User: The target is flavin reductase from the Terrabacteria group, possibly a single domain of it: MLKIGVVLGSVREGRNGLAVANWTVEKAKAFSNAEDVQFELVDLADYDLPFLGKTPTAEQGAAIGAWSEKIASFDGYIFITAEYNHGVAGAFKNALDFLKPEFKDKAVAFVGYGGLGAARSIENLRVVLAEQGLASTQRTVNFSLITDFENMSTFKPAAFHEGELQELLGQLIGWSGALKTLR

The starting minibinder is: MTRKEKFLETLGMAVDSFKEAQQILDPDKVLEQAELSVADLVERYGLEDDPEVLRRAEEGIEKLR

Modelled complex:
């Protein structure tokens, strides 16, 4: 049984990312055998992390520990990501910077949303995660704020993205399973 | 605004966005996504039997070829 964390890398209020993440979890469960793989939403907004490099309060130290423990519990991930200034959202980058051993012998795939479906942010993430030892798979799903949202605020995904998610899941589950044999 | 007017506005913005994406991303992959997305928009707006809508959709896609 594989455990896949669907990690929502946004903390912005009124978040389009939450709708994308919920769709991803729902469709991933529908396209997969529950006896072979489980999907769990991990919402970054539930963790009040400090900036890396600052002395944490006791509550912030507990949040760092909880974040590390939750991420470490998965065999692979789907990162749900936006794009800010062609790059990774600052809160998400900071959260990832607390991690490295948690990613050993694991795989990740990306679901992006934004003006260009977060394509540039995803490519930035691949470089960061390669240094952290997390193997990124090739297939992505990219949602356009123009064609996959109504008024850029109500998620209305095109049906063809379901096939893209199925391809993404095939790669991710395959790689996560293979890499798990090293752990 | 009518559904048709909203569709045509959205189509224009979508084509502009895909054209911008072609400057940075693989233009053939962007075109493929654009074809799928525009076809989906026509269907979602219930406009698949409107000759002007179909003509305008094809004109938009031609700008990406």
């Amino acid at each position: 049984m594989l455990k896949i964390g669907v990690v929502l890398g946004s903390v912005r209020e009124g978040r389009n990312g939450l709708a994308v993440a919920n769709w991803t979890v729902e469709k991933a469960k529908a396209f997969s055998n529950a006896e072979d793989v489980q999907f769990e939403l991990v919402d970054l907004a539930d963790y009040d992390l400090p900036f890396l490099g600052k002395t944490p309060t006791a509550e912030q130290g507990a949040a760092i520990g909880a974040w590390s423990e939750k991420i470490a519990s998965f065999d692979g991930y789907i990162f749900i990501t936006a794009e800010y200034n062609h790059g990774v959202a600052g809160a998400f980058k900071n959260a990832l910077d607390f991690l490295k051993p948690e990613f050993k012998d694991k795989a990740v795939a990306f679901v992006g949303y934004g003006g260009l479906g977060a394509a540039r942010s995803i490519e930035n993430l691949r470089v960061v995660l390669a240094e952290q030892g997390l193997a990124s798979t090739q297939r992505t799903v990219n949602f356009s704020l123009i064609t996959d949202f109504e008024n850029m605020s109500t998620f209305k995904p095109a049906a063809f993205h379901e096939g893209e998610l199925q391809e993404l899941l095939g790669q991710l589950i395959g790689w996560s399973g293979a890499l798990k044999t090293l752990r | 605004m009518t559904r048709k007017e909203k569709f045509l506005e959205t189509l224009g913005m979508a084509v502009d966005s895909f054209k911008e994406a072609q400057q940075i991303l693989d233009p053939d992959k962007v075109l493929e996504q654009a074809e799928l997305s525009v076809a989906d928009l026509v269907e979602r707006y219930g406009l698949e039997d409107d000759p002007e809508v179909l003509r305008r959709a094809e004109e938009g896609i031609e700008k990406l070829r």

Reply: All structures and binding outcomes here are model predictions, so experiments could tell a different story.

User: The first trial is Asp40→Phe, in the binder's second helix, where the aspartate rests against the target's Ala158. Is this variant worse at binding than the starting design?

Reply: Yes, it is predicted to be worse. No reliable bound arrangement emerges, perhaps because the ring is too bulky beside that target loop. The starting design remains the current lead.

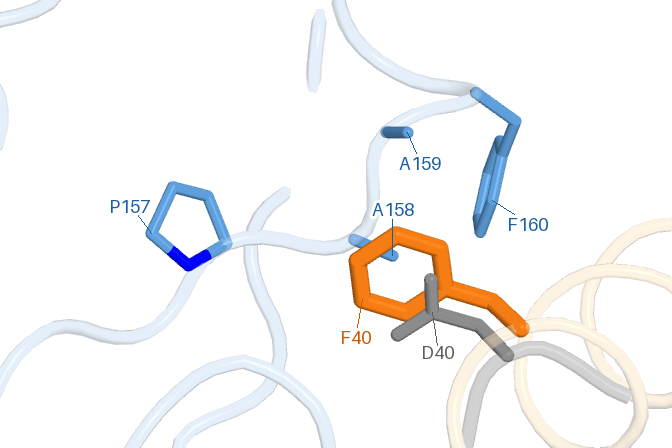
Asp40→Phe near the target's Ala158 and Phe160, overlaid on the earlier pose, with the old side chain gray, the new one orange and target residues blue. These views use one predicted model apiece and draw its polar contacts as dashes; the discussion ignores those that don't recur across predictions.

User: Ser17, in the binder's first helix, hydrogen-bonds to the backbone of the target's Gly115. Would Ser17→Leu change binding?

Reply: Yes, predicted binding is weaker, and the binder's placement becomes uncertain. Leucine's side chain cannot hydrogen-bond, so it probably leaves that backbone group without a partner.

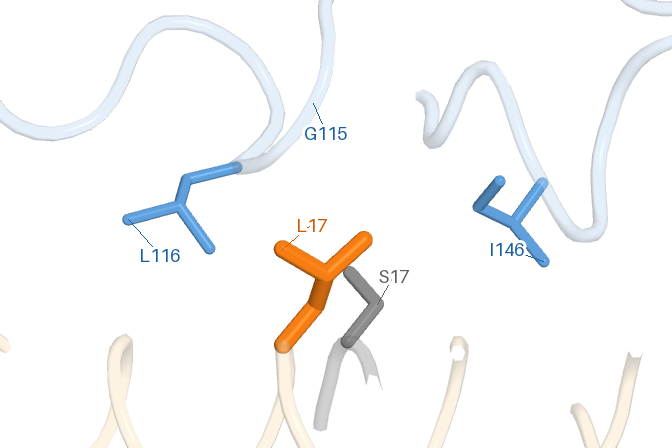
Ser17→Leu beside the target's Gly115, Leu116 and Ile146.

User: The binder's Arg44, in helix two, hydrogen-bonds to the backbone of the target's Thr147 and Lys156 and lies against that lysine. Rate Arg44→His as positive, negative or null for affinity.

Reply: Negative, by prediction, with no dependable pose. Histidine is likely too short to reach the backbone groups that arginine holds.

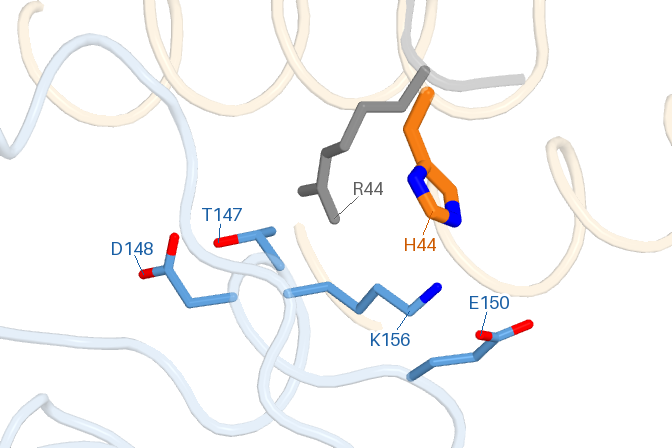
Arg44→His, overlaid on the earlier pose, near the target's Thr147 and Lys156.

User: Arg44→Ala replaces that same loop-contacting arginine. Is it worth synthesizing for tighter binding?

Reply: No, it is expected to bind worse. Again the complex is poorly defined. A methyl group can neither hydrogen-bond nor reach far, which suggests that arginine supplies a real anchor.

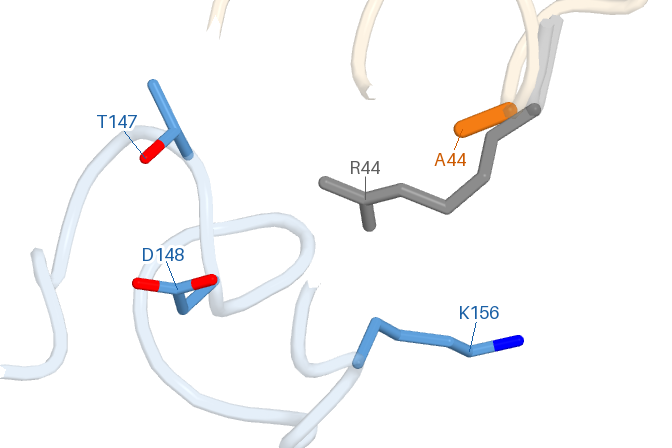
Arg44→Ala, overlaid on the earlier pose, near the target's Thr147, Asp148 and Lys156.

User: The binder's Ser37, in helix two, sits against the target's Thr147 and Phe160. Does Ser37→Phe bind worse than the current lead?

Reply: Yes, in the predictions, which give it no clear position on the target. Serine probably fits a gap too narrow for a ring.

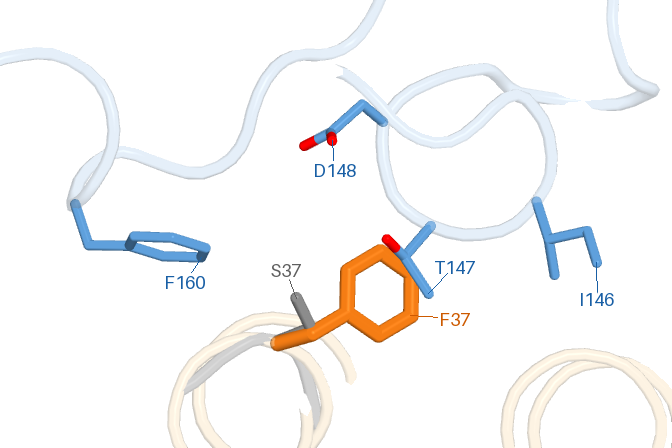
Ser37→Phe, overlaid on the earlier pose, near the target's Thr147 and Phe160.

User: Thr10, in the binder's first helix, only grazes the target's Ile146. Would Thr10→Val make any difference?

Reply: Yes, predicted binding is stronger, and this becomes the current lead. Valine touches Ile146 just as lightly, so contacts hardly explain the gain. Swapping a hydroxyl for a methyl may suit the nonpolar neighbor.

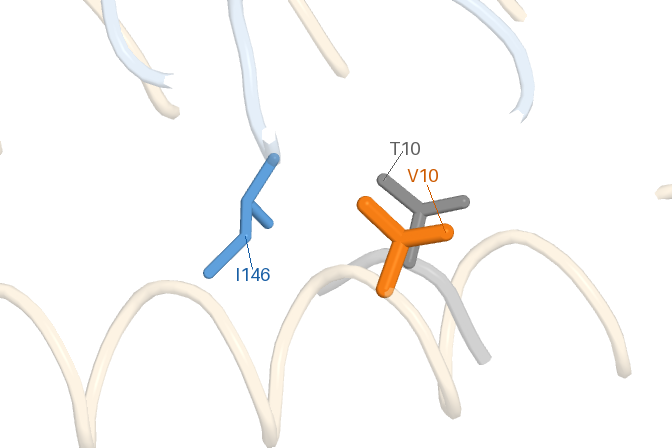
Thr10→Val beside the target's Ile146.

User: How would you rate Asp40→Ser for affinity, at the binder position resting on the target's Ala158?

Reply: Positive, according to the predictions, so it is carried forward. Serine keeps the Ala158 contact, and the binder's Arg44 settles back against the target's Lys156. A small, neutral residue may fit better beside a loop that carries the acidic Asp148 and Glu150.

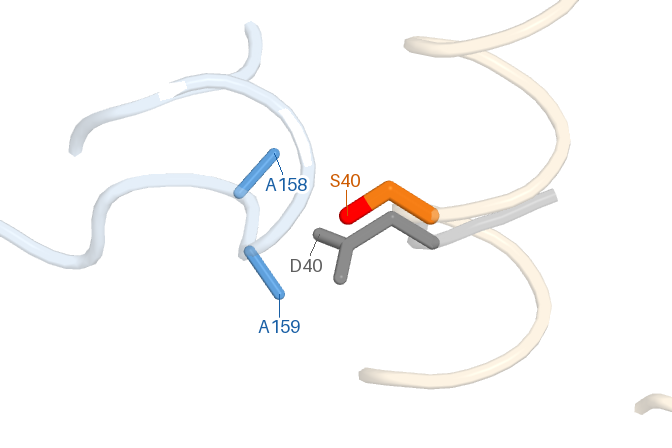
Asp40→Ser beside the target's Ala158 and Ala159.

User: The binder's Gln33, in helix two, leans on the target's Phe160. Is Gln33→Trp worth making for tighter binding?

Reply: Yes, predicted binding improves greatly, making this the current lead. Tryptophan keeps the Phe160 contact and also reaches the target's Leu116 and Asn142. Its broad ring probably buries a largely nonpolar patch that glutamine leaves partly open.

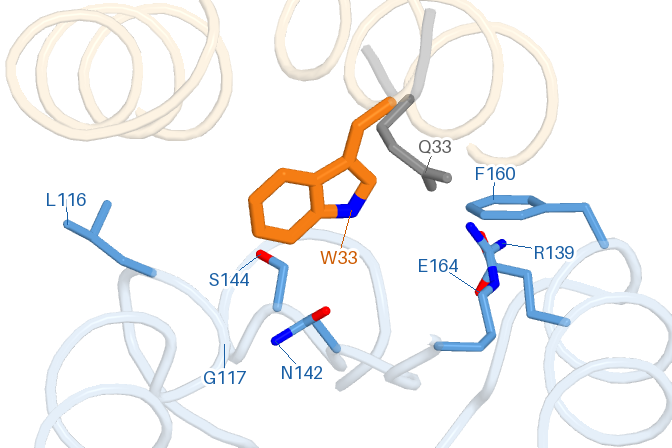
Gln33→Trp among the target's Leu116, Asn142 and Phe160.

User: Gln23, in the binder's first helix, makes no lasting contact with the target. Is Gln23→Arg a worse binder than the current lead?

Reply: No, they are predicted to be comparable, and the lead stays. Arginine finds no steady partner either. The binder's Glu20 loses its contact with the target's Leu116 and its salt bridge to Arg120, apparently at little cost.

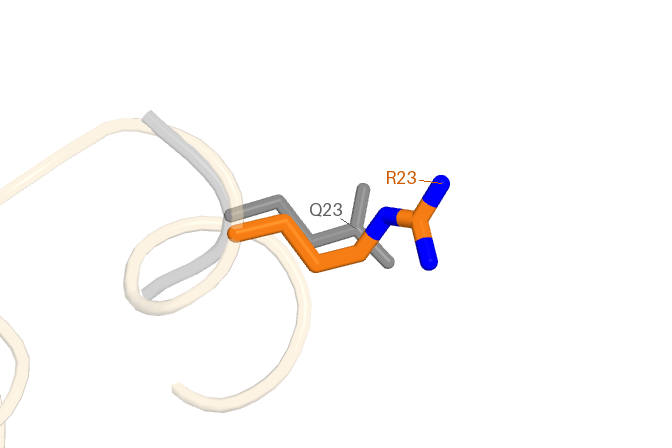
Gln23→Arg, with no target residue close enough to be drawn.

User: Would Ser17→Asn alter binding, given the binder serine's hydrogen bond to the target's Gly115 backbone?

Reply: No, predicted binding is essentially the same, so serine stays. Asparagine keeps the bond and adds contact with the target's Ile146, while the binder's Glu20 again lets go of Leu116 and Arg120. Since similarly sized leucine fares worse, hydrogen bonding seems to be what matters here.

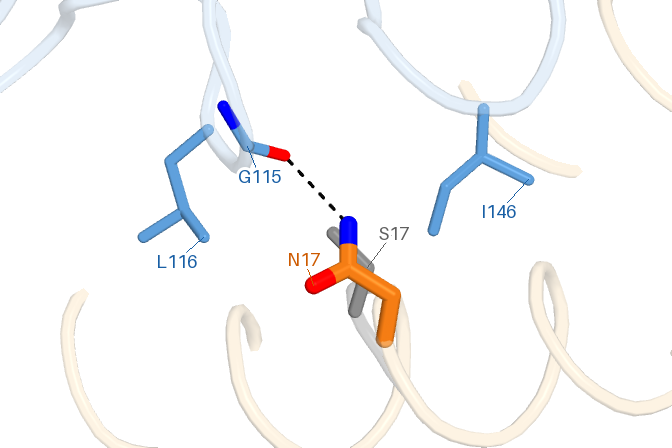
Ser17→Asn beside the target's Gly115 and Ile146.

User: The binder's Ser40 lies against the target's Ala158. Is Ser40→Glu positive, negative or null for affinity?

Reply: Strongly negative in the predictions, so it is dropped. Glutamate still touches Ala158, so the loss of that contact is not the cause. With aspartate and phenylalanine also trailing serine, both negative charge and bulk look unwelcome.

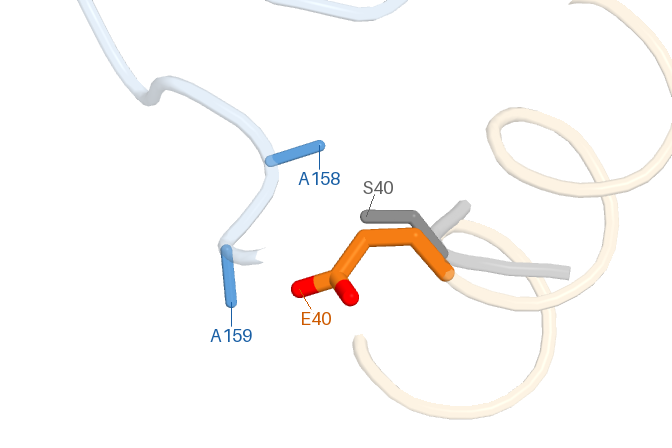
Ser40→Glu beside the target's Ala158 and Ala159.

User: Ala21, in the binder's first helix, just brushes the target's Leu116. Is Ala21→Gly worth synthesizing for tighter binding?

Reply: Yes, it is expected to bind better and becomes the current lead. Glycine also only brushes Leu116, and the binder's Glu20 stops leaning on that leucine. These contacts don't account for the gain, and glycine usually destabilizes helices, though removing the methyl might ease a tight fit.

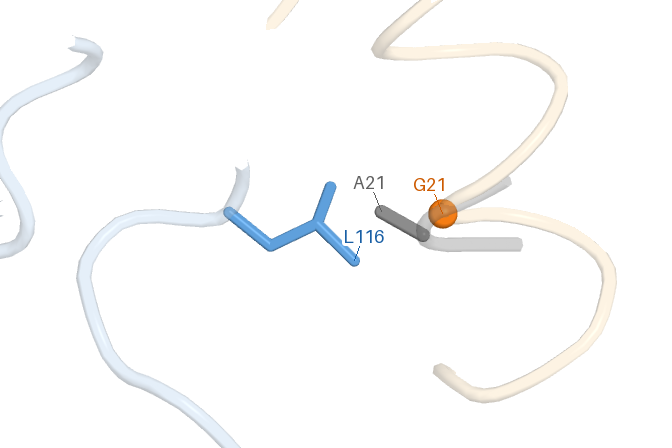
Ala21→Gly beside the target's Leu116.

User: The binder's Leu41, in helix two, presses on the target's Thr147. Is Leu41→Ile worse at binding?

Reply: No, the two come out alike in the predictions, and leucine is kept. Isoleucine holds the same contact, and the binder's Ser40 regains its touch on the target's Ala158. Either nonpolar shape appears to serve.

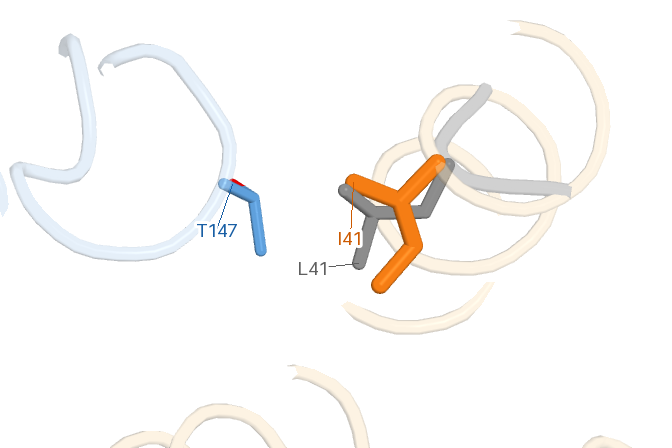
Leu41→Ile beside the target's Thr147.

User: The binder's Trp33 covers the target's Leu116, Asn142 and Phe160. Would Trp33→Glu bind any differently from the current lead?

Reply: Yes, far more weakly by prediction, so tryptophan stays. Glutamate gives up that packing and sits near the target's Glu164, where the like charges probably repel. Added contacts from the binder's Phe18 to Thr147 and Ser40 to Ala158 do not compensate.

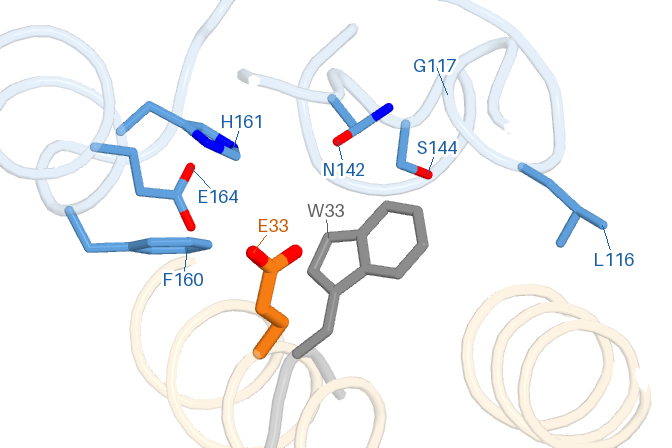
Trp33→Glu near the target's Leu116, Phe160 and Glu164.

User: In the current lead, Arg44 hydrogen-bonds to the target's Thr147 backbone and lies along Lys156. Rate Arg44→Glu for affinity.

Reply: Predicted to be sharply negative, and not kept. Glutamate scarcely reaches Lys156 and loses the hydrogen bond, although the binder's Phe18 moves onto Thr147. A carboxylate cannot donate to a backbone carbonyl, and the target's nearby Asp148 and Glu150 may repel it.

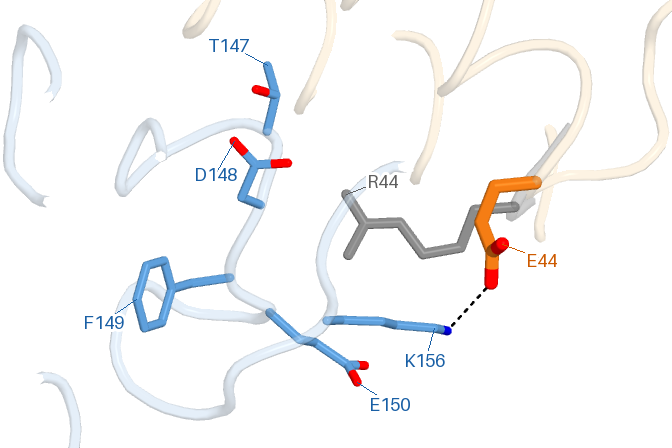
Arg44→Glu near the target's Thr147, Asp148, Glu150 and Lys156.

User: Is Arg44→Tyr worth making for tighter binding, replacing that same link to the target's Thr147 and Lys156?

Reply: No, it is expected to bind much worse, and no trustworthy pose emerges. Tyrosine is long and can donate a hydrogen bond, but it is rigid and neutral. Taken together, the substitutions here suggest a need for arginine's combination of flexible reach, donor groups and positive charge.

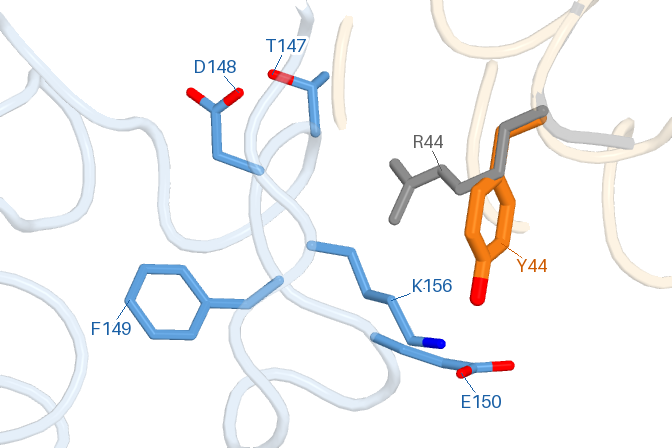
Arg44→Tyr, overlaid on the earlier pose, near the target's Thr147, Asp148 and Lys156.

User: Phe18, in the binder's first helix, makes glancing contact with the target's Thr147. Is Phe18→Tyr worse at binding than the current lead?

Reply: Yes, it is predicted to be worse, so phenylalanine stays. Tyrosine lightly touches the target's Ser144 and Thr147, and the binder's Trp33 picks up contact with Gly117. The contacts offer no clear explanation, though the hydroxyl may be partly buried without a good partner.

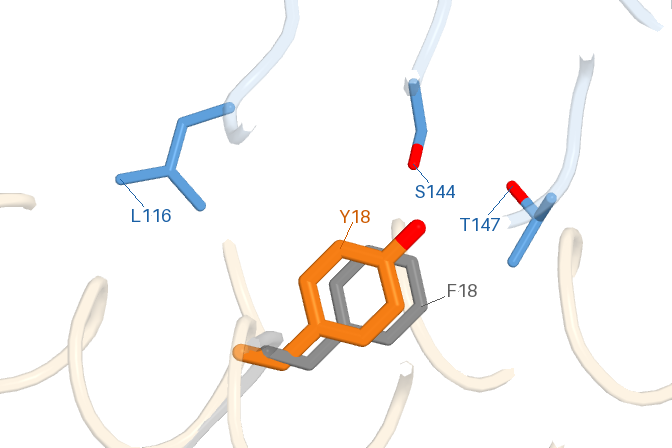
Phe18→Tyr near the target's Leu116, Ser144 and Thr147.

User: Which design is best overall?

Reply: The one carrying Thr10→Val, Ala21→Gly, Gln33→Trp and Asp40→Ser. It is predicted to bind far better than the starting design, with a confidently modelled interface: MTRKEKFLEVLGMAVDSFKEGQQILDPDKVLEWAELSVASLVERYGLEDDPEVLRRAEEGIEKLR

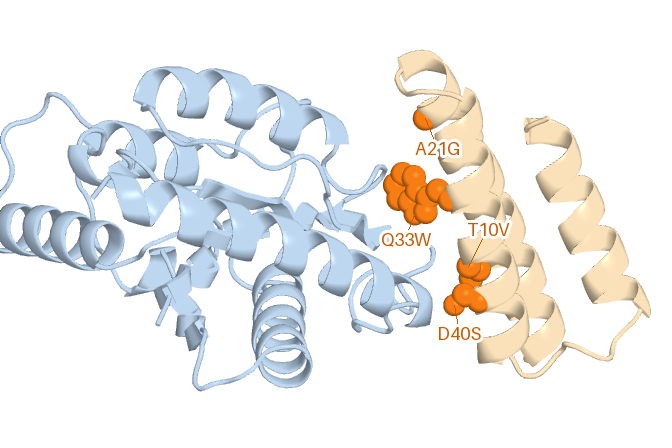
The final complex, with the target pale blue, the binder pale orange and the side chains that differ from the start as orange spheres.

User: What does this target want from a binder?

Reply: The predictions favor a large aromatic at binder position 33, spanning the target's Leu116, Asn142 and Phe160, and arginine at 44, gripping the Thr147 backbone beside Lys156. Position 17 calls for a small polar residue, serine or asparagine, that hydrogen-bonds to the Gly115 backbone. Serine suits 37 and 40, leucine or isoleucine suits 41, and phenylalanine is preferred to tyrosine at 18. Valine at 10 and glycine at 21 are favored for less evident reasons.

Around these, the binder's Lys6 hydrogen-bonds to the target's Asn151, while its Met13, Ile24, Leu25 and Leu36 rest on Ile146, Arg120, Ala119 and Phe160 respectively, though no trial tests them. The predictions argue against acidic side chains at 33, 40 and 44, bulky rings at 37 and 40, and giving up the backbone hydrogen bonds at 17 and 44.